# Tuning a minibinder against a Clp R domain

The target is a Clp R domain-containing protein from Planctomycetota, and the sequence here may be just one domain of it. Its binding site combines a helical surface of mixed hydrophobic and charged residues with neighboring loops that carry aromatic side chains.

Target sequence: MFAARCGPTLAGGATTQARAGTQSERDSMSYPRFDEHSDHIVKKLAQEIAAEYGLDFVGTEHILLAILRHDHGVAAKALRRFGVDERRARETLDDIMKSDLEDTWVFGRLPGSPNYRNVVARAIEEATQLESPEIRPEHLLLALLHERGSTAQRVLAAMGVHMENCRAEVLRFLQHS

Starting minibinder, 77 residues: SHFLKGMTKEEREKYVREKLRERFEKNGYSEEAPELAFMIFMAYYFGSEEILEKYDLADLEERLRALFEEKEAKEKQ

Predicted structure:
């Protein structure tokens, strides 16, 4: 669990153990940085949205809502195909929290950290796999779906968005640009 | 409108605690169970720094699970 202050990661990050042991591949590690849109989403919009909820911490759900509020590029196009916008995602988030409080029990639904820093590490991997020179909002979106059990993943799943179908739409839009 | 929108931190905590207490009392649990549930809910959804600095979330979940198992065992006697 991560507070608004930069705190430690509570769950394991992505792993790539097959290549462990050689020194040369790690000496000049180079990985993509945020494009201007992803930078704005993570460093500004997500914090503003958390503040609208009266919070001083940013969760995965606030990253998701920030992607939707920013409403730009391949991520926005893919989400529109599923009928997902900020208003509907907020309603779904509110319904999930209310249901957990009143009707269902979230006990055991926190197997991994909802820490947005794990999302950033995953987004780097998604950008690398898609051969992007930068982390773009679509990589953040796919990263959110990878975090099973996170609040963002649960909101998206409740709206019919899963890793496989979302990735297919992202790839489709990238191919037709 | 957003769930719990317009509540202060204190109002939100009181509301969540009372709802969990009501659920757990209705199901025959002692006050320890709803307090554990409250801490878990607040840490997960609101990032309560006070809770996360003092407690391991997985440990809180394990403690609450133990209370559920105790009650189930007693009900089968």
């Amino acid at each position: 669990m991560f507070a608004a202050r930069c705190g430690p990661t509570l769950a394991g990050g992505a792993t790539t153990q097959a290549r462990a042991g050689t020194q040369s591949e790690r000496d000049s590690m180079s990985y993509p940085r945020f494009d201007e849109h992803s930078d704005h989403i993570v460093k500004k919009l997500a914090q503003e949205i958390a503040a609208e909820y009266g919070l001083d911490f940013v969760g995965t759900e606030h990253i998701l809502l920030a992607i939707l509020r920013h409403d730009h590029g391949v991520a926005a196009k893919a989400l529109r195909r599923f009928g997902v916008d900020e208003r509907r995602a907020r309603e779904t988030l509110d319904d999930i929290m209310k249901s957990d409080l009143e009707d269902t029990w979230v006990f055991g639904r926190l197997p991994g950290s909802p820490n947005y820093r794990n999302v950033v590490a995953r987004a780097i991997e998604e950008a690398t796999q898609l051969e992007s020179p930068e982390i773009r909002p679509e990589h953040l979106l796919l990263a959110l779906l990878h975090e099973r059990g996170s609040t963002a993943q649960r909101v998206l799943a409740a709206m019919g968005v899963h890793m496989e179908n979302c990735r297919a739409e992202v790839l489709r839009f990238l191919q037709h640009s | 409108s957003h769930f719990l929108k317009g509540m202060t931190k204190e109002e939100r905590e009181k509301y969540v605690r009372e709802k969990l207490r009501e659920r757990f009392e209705k199901n025959g649990y002692s006050e320890e169970a709803p307090e554990l549930a409250f801490m878990i809910f607040m840490a997960y959804y609101f990032g309560s720094e006070e809770i996360l600095e003092k407690y391991d979330l997985a440990d809180l979940e394990e403690r609450l699970r133990a209370l559920f198992e105790e009650k189930e065992a007693k009900e089968k006697q």

Every structure and every effect on binding below comes from computational prediction rather than measurement. All substitutions are in the binder, and each variant is built on and compared with the parent sequence, the best design so far.

## 1. Val16Tyr

Problem: Val16, in the binder's first helix, rests against target Leu101. Is Val16Tyr an upgrade over the parent sequence?

Solution: No, it's a large predicted downgrade, and valine stays. The variant has no reliable modelled placement on the target. A bulky ring probably cannot fit where the small, branched valine meets Leu101.

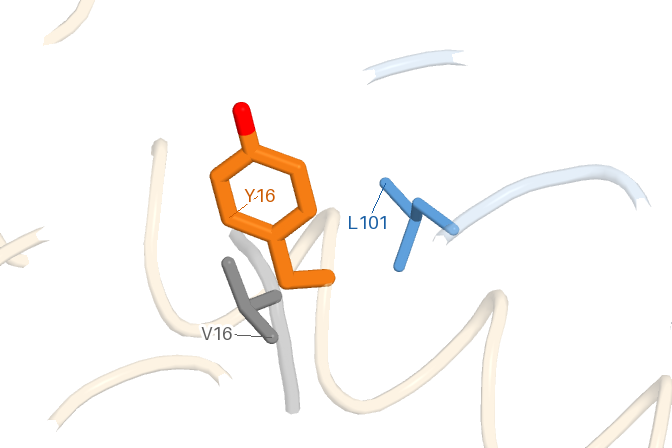
Val16Tyr beside target Leu101, with the old side chain gray, the new one orange and target residues blue. Dashes in these pictures mark polar contacts in a single prediction; the text follows the consensus of the predictions, so the two can differ.

## 2. Phe24Tyr, Tyr44Lys and Glu61Gln

Problem: Phe24 grazes target Trp105. Tyr44 contacts target Leu110 and hydrogen-bonds to Gly149 and Thr151, while Glu61 lies against target Phe107 and Leu110. Do Phe24Tyr, Tyr44Lys and Glu61Gln leave binding unchanged?

Solution: No, predicted binding goes up, and this becomes the parent sequence. Tyr24 meets target Thr104, Gln61 makes only light contacts, and Lys44 sits near the like charge of target Arg154. Binder Ile40 and Phe41 gain contact with target Phe107, which may outweigh that repulsion, though no single substitution can take the credit.

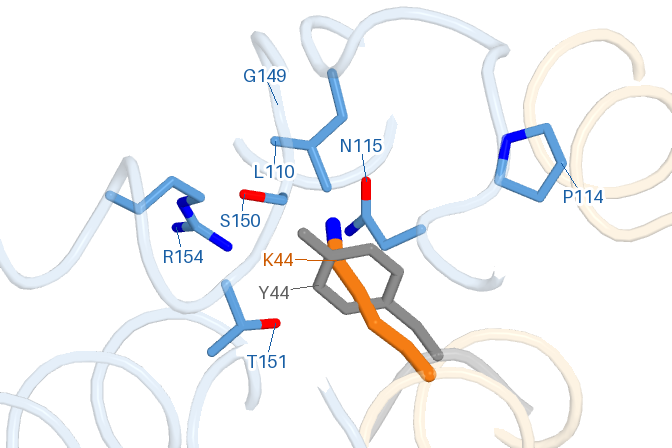
Tyr44Lys among target Leu110, Gly149, Thr151 and Arg154.

## 3. Tyr24His and Gln61Val

Problem: Tyr24 leans on target Thr104, and Gln61 skims the target loop around Leu110. Do Tyr24His and Gln61Val weaken or strengthen binding?

Solution: Neither; predicted binding is about steady, so the parent sequence stands. His24 keeps the Thr104 contact, and Val61 settles against target Phe107, Gly108 and Pro111 without evident benefit.

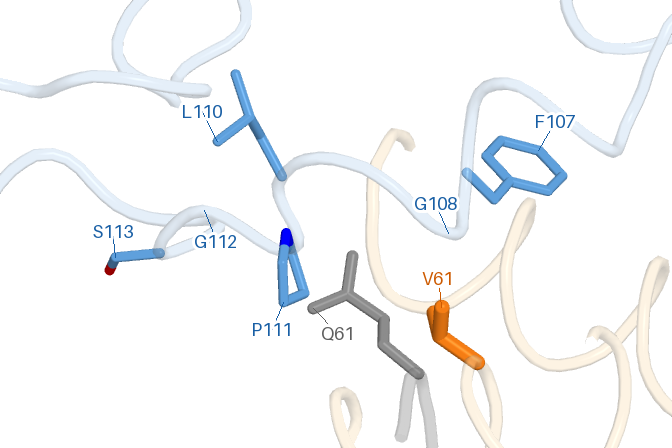
Gln61Val near target Phe107, Gly108 and Pro111.

## 4. Arg65His

Problem: Arg65, in the binder's fourth helix, hydrogen-bonds to the backbone of target Gly108. Is Arg65His an upgrade?

Solution: No, it's a sideways move in the prediction and is not kept. His65 only brushes target Arg109, while binder Asn27 and Tyr29 pick up target Trp105. Either the hydrogen bond matters little or those contacts compensate.

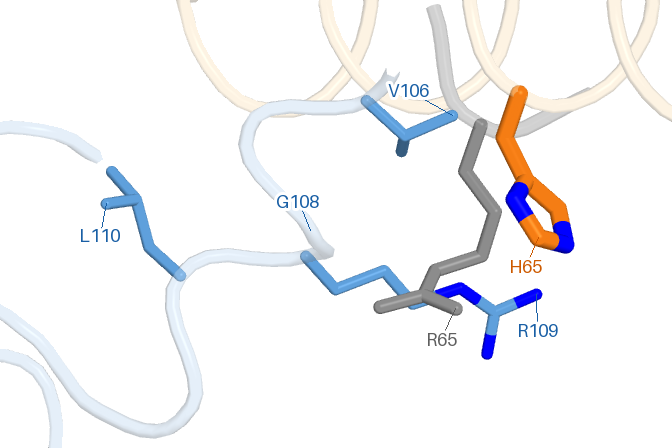
Arg65His beside target Gly108 and Arg109.

## 5. Lys44His and Arg65Asp

Problem: Lys44 sits near target Arg154, and Arg65 bonds to target Gly108. Do Lys44His and Arg65Asp leave binding unchanged?

Solution: No, computed binding goes down, and both are dropped. His44 touches target Ser113 and hydrogen-bonds to Thr151, but Asp65 has no stable partner, and binder Leu64 loses target Phe107. Looser contact along the fourth helix may be responsible, though either substitution could contribute.

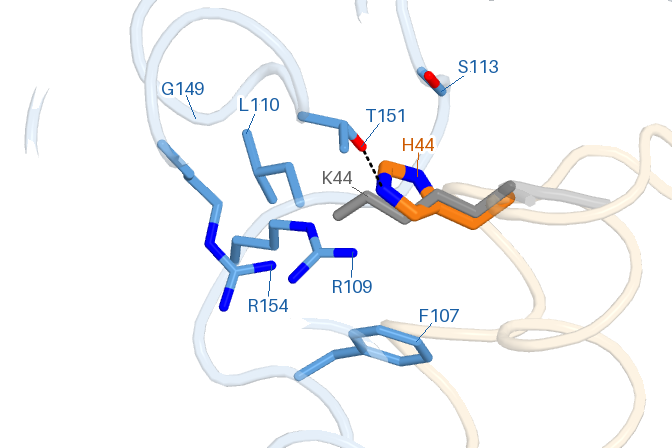
Lys44His among target Ser113, Thr151 and Arg154.

## 6. Arg23Ala and Phe41Asp

Problem: Arg23 hydrogen-bonds to the backbone of target Glu102, and Phe41, in the second helix, presses against target Leu101 and Phe107. Do Arg23Ala and Phe41Asp weaken or strengthen binding?

Solution: They weaken predicted binding sharply, leaving no dependable bound structure, and neither is kept. Burying a carboxylate against hydrophobic side chains is costly, so Asp41 is the likelier cause, although it is not tested alone.

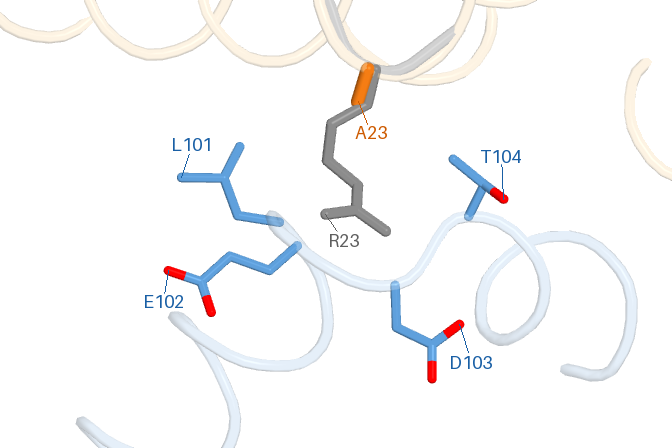
Arg23Ala, overlaid on the parent's pose, near target Leu101, Glu102 and Thr104.

## 7. Phe46Met, Arg65Glu and Lys74Arg

Problem: Phe46 contacts target Leu55, Arg65 bonds to target Gly108, and Lys74 has no lasting target contact. Are Phe46Met, Arg65Glu and Lys74Arg an upgrade?

Solution: No, the modelled move is sideways, and the parent sequence stays. Met46 still covers Leu55, Glu65 forms a salt bridge with target Arg109, and Arg74 remains unengaged. Position 65 can apparently trade one polar partner for another.

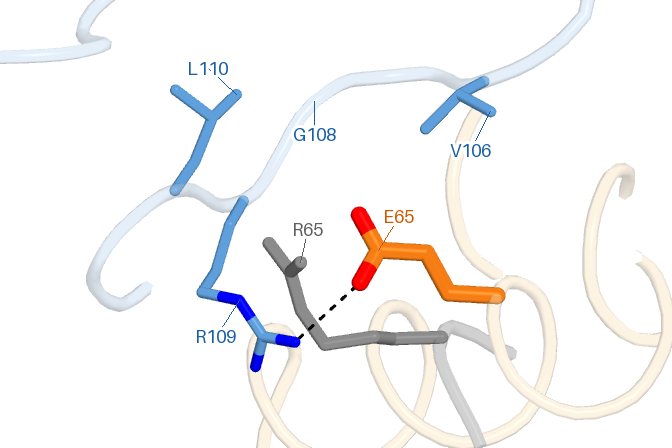
Arg65Glu near target Val106, Gly108 and Arg109.

## 8. Leu20Phe and Arg23Lys

Problem: In the first helix, Leu20 touches target Leu101 and Arg23 bonds to target Glu102. Do Leu20Phe and Arg23Lys leave binding unchanged?

Solution: Yes, predicted binding is essentially unchanged, and neither carries forward. Lys23 preserves the backbone hydrogen bond, while Phe20 also reaches target Thr104 and Phe107. There seems to be room for a ring here, but little reward.

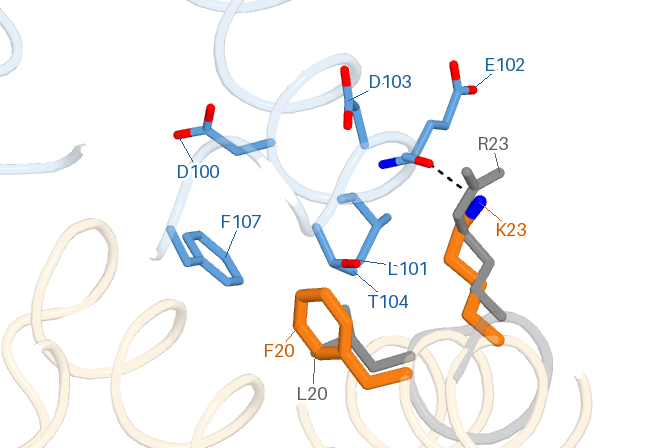
Leu20Phe and Arg23Lys facing target Leu101, Glu102, Thr104 and Phe107.

## 9. Tyr29Leu

Problem: Tyr29, in the loop after the binder's first helix, makes no consistent target contact. Does Tyr29Leu weaken or strengthen binding?

Solution: It strengthens predicted binding and joins the parent sequence. Leu29 nestles against target Trp105, binder Asn27 gains target Thr104 and Trp105, and binder Phe46 reaches target Met97. The smaller leucine probably fits better beside the tryptophan ring, letting its neighbors close in.

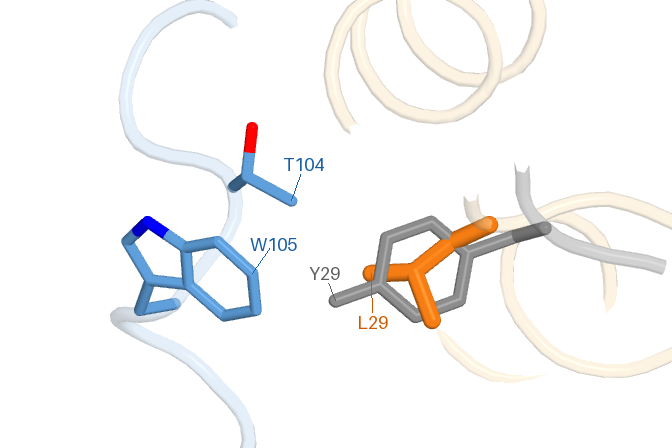
Tyr29Leu beside target Thr104 and Trp105.

## 10. Phe68Asp

Problem: Phe68, in the fourth helix, lies against target Trp105 and Gly108. Is Phe68Asp an upgrade?

Solution: No, it's a predicted downgrade, so phenylalanine stays. Asp68 still touches Trp105, but binder Asn27 loses its hold on target Thr104. A small, charged group is probably a poor replacement for a broad nonpolar face against tryptophan.

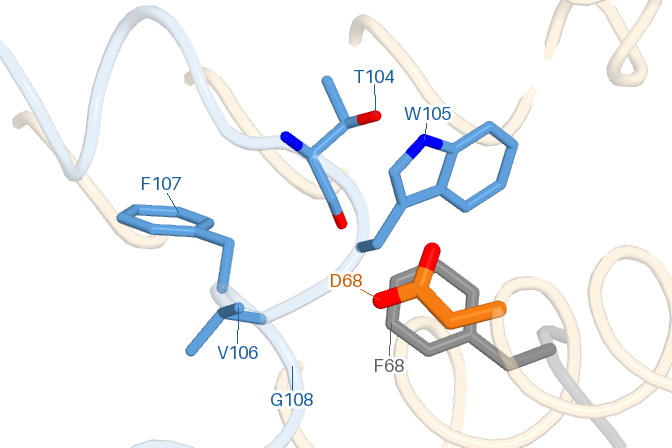
Phe68Asp near target Trp105, Phe107 and Gly108.

## 11. Leu29Tyr and Lys44Phe

Problem: Leu29 contacts target Trp105, and Lys44 now hydrogen-bonds to target Ser113 and the Gly149 backbone. Do Leu29Tyr and Lys44Phe leave binding unchanged?

Solution: No, modelled binding goes down, and the pair is discarded. Tyr29 does reach Trp105 this time, while Phe44 exchanges the hydrogen bonds for contact with target Leu110 and Pro111. Undoing Tyr29Leu probably hurts, and the lost bonds may add to the cost.

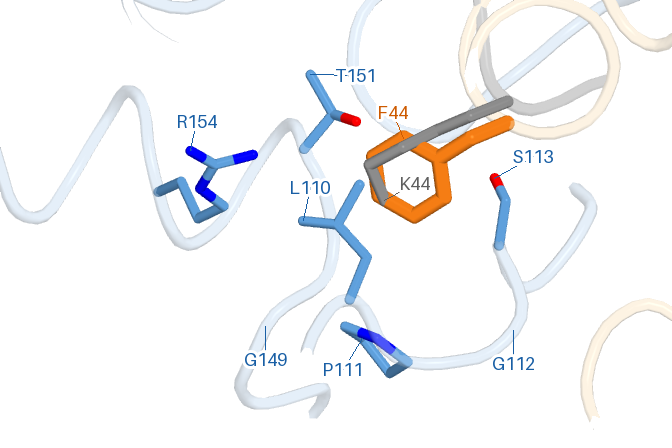
Lys44Phe among target Leu110, Pro111, Ser113 and Gly149.

## 12. Ser1Glu, Tyr45Asn and Phe68His

Problem: Ser1 grazes target Arg90 and Asp94, and Phe68 meets target Trp105 and Gly108. Tyr45 sits against target Met97, Asp100 and Thr151, hydrogen-bonding to Asp100 and Arg154. Do Ser1Glu, Tyr45Asn and Phe68His weaken or strengthen binding?

Solution: They greatly weaken predicted binding, and none is kept. No trustworthy complex emerges, so the cause is uncertain. Tyr45Asn is the leading suspect, since asparagine lacks both tyrosine's ring and its reach.

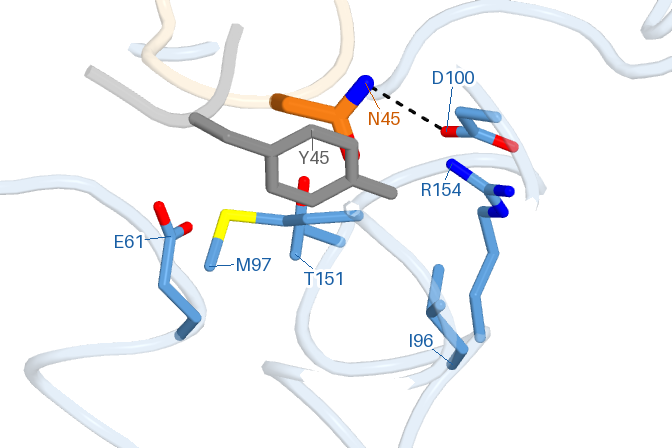
Tyr45Asn among target Met97, Asp100, Thr151 and Arg154.

## 13. Asn27His

Problem: Asn27, late in the first helix, hydrogen-bonds to target Thr104 and touches Trp105. Is Asn27His an upgrade?

Solution: No, it's a computed downgrade, and asparagine remains. His27 makes only glancing contact with Thr104, suggesting that its ring cannot reproduce the compact amide's bonding geometry.

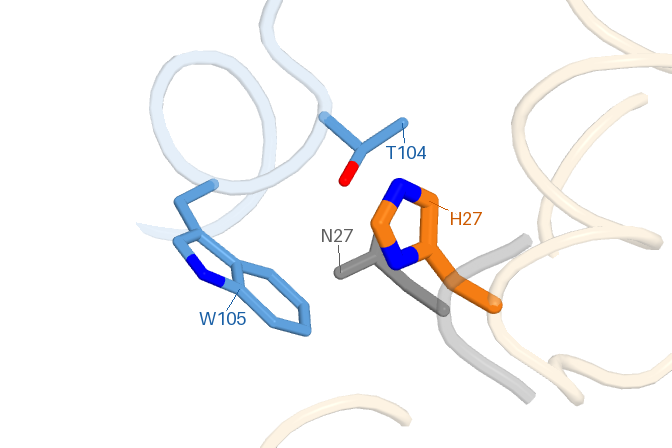
Asn27His beside target Thr104 and Trp105.

## 14. Leu57Gln and Arg65His

Problem: Binder Leu57 brushes target Ser113, and Arg65 bonds to target Gly108. Do Leu57Gln and Arg65His leave binding unchanged?

Solution: No, predicted binding goes down, so the parent sequence holds. Gln57 finds no stable partner, His65 just skims Gly108, and binder Asn27 and Leu29 lose target Trp105. Arg65His alone is neutral in variant 4, which points toward Gln57, although the parent sequence has since changed.

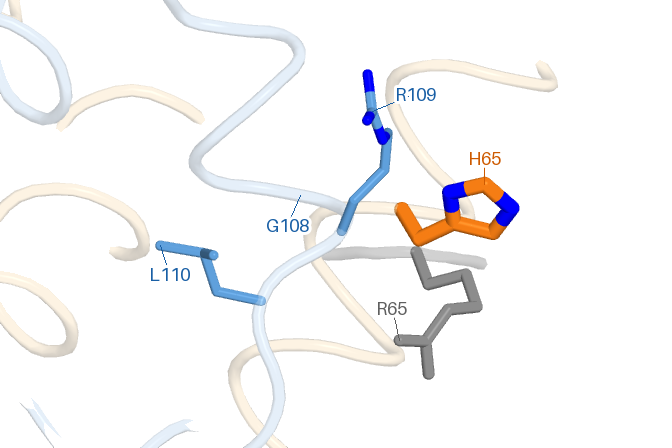
Arg65His near target Gly108, Arg109 and Leu110.

## 15. Gly47Ala

Problem: Gly47, in the loop after the second helix, lightly touches target Phe57. Does Gly47Ala weaken or strengthen binding?

Solution: It weakens computed binding, and glycine stays. Ala47 makes fuller contact with Phe57, but binder Phe46 loses target Met97, and binder Arg23 loses its bond to the target Glu102 backbone. The loop may need glycine's backbone freedom.

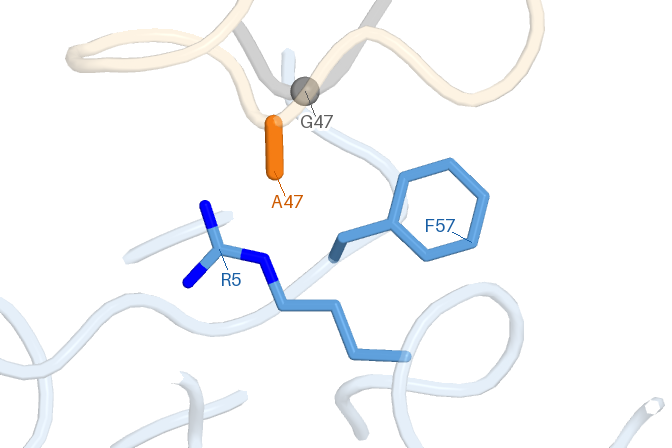
Gly47Ala near target Arg5 and Phe57.

## 16. Arg23Leu and Glu49Lys

Problem: Arg23 touches target Thr104 and holds Glu102 through a salt bridge and a backbone hydrogen bond. Glu49, in the third helix, has no regular target partner. Are Arg23Leu and Glu49Lys an upgrade?

Solution: Yes, they're a predicted upgrade, and both are kept. Leu23 lies against Glu102 and Thr104 without the polar bonds, and Lys49 just reaches target Asp56. Binder Leu20 and Ala37 gain target Phe107, while binder Lys44 bonds to the target Pro111 backbone and no longer crowds Arg154. Closer packing and better charge matching may both help, but the substitutions cannot be separated.

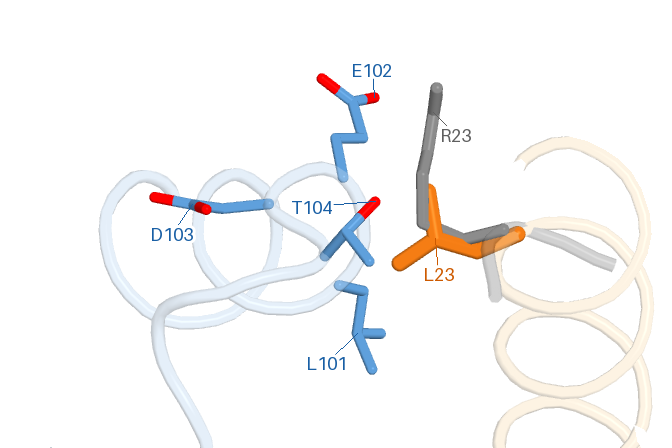
Arg23Leu beside target Glu102 and Thr104.

## What the target wants

Variant 16 is the best design, with far better predicted binding than the start and a confidently modelled interface. It carries Arg23Leu, Phe24Tyr, Tyr29Leu, Tyr44Lys, Glu49Lys and Glu61Gln.

Final sequence: SHFLKGMTKEEREKYVREKLRELYEKNGLSEEAPELAFMIFMAKYFGSKEILEKYDLADLQERLRALFEEKEAKEKQ

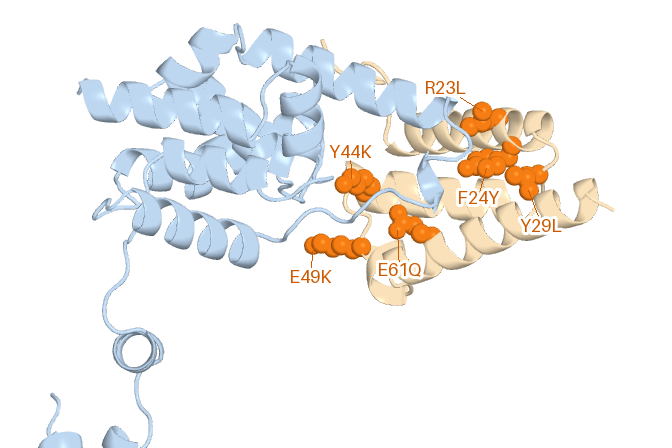
The final complex, with the target pale blue, the binder pale orange and side chains that differ from the start as orange spheres.

The predictions favor hydrophobic cover for target Met97, Leu101 and Phe107, supplied by binder Phe3, Val16, Leu20, Ala37, Ile40, Phe41 and Leu64. Target Trp105 is best served by leucine at binder position 29 and phenylalanine at 68.

They also favor a few well-placed polar groups: binder Tyr45 bridging target Asp100 and Arg154, Asn27 bonding to target Thr104, and Lys44 reaching target Ser113 and nearby backbone. The evidence for positions 41, 44 and 45 comes only from combined substitutions. Binder positions 23, 24, 61 and 65 accept several kinds of side chain.

The predicted losses argue against a bulky ring at binder position 16, aspartate at 68 and probably 41, histidine at 27, a short side chain at 45, and even a methyl group at Gly47. An added contact is not reason enough to keep a substitution, because the rest of the interface can loosen in exchange.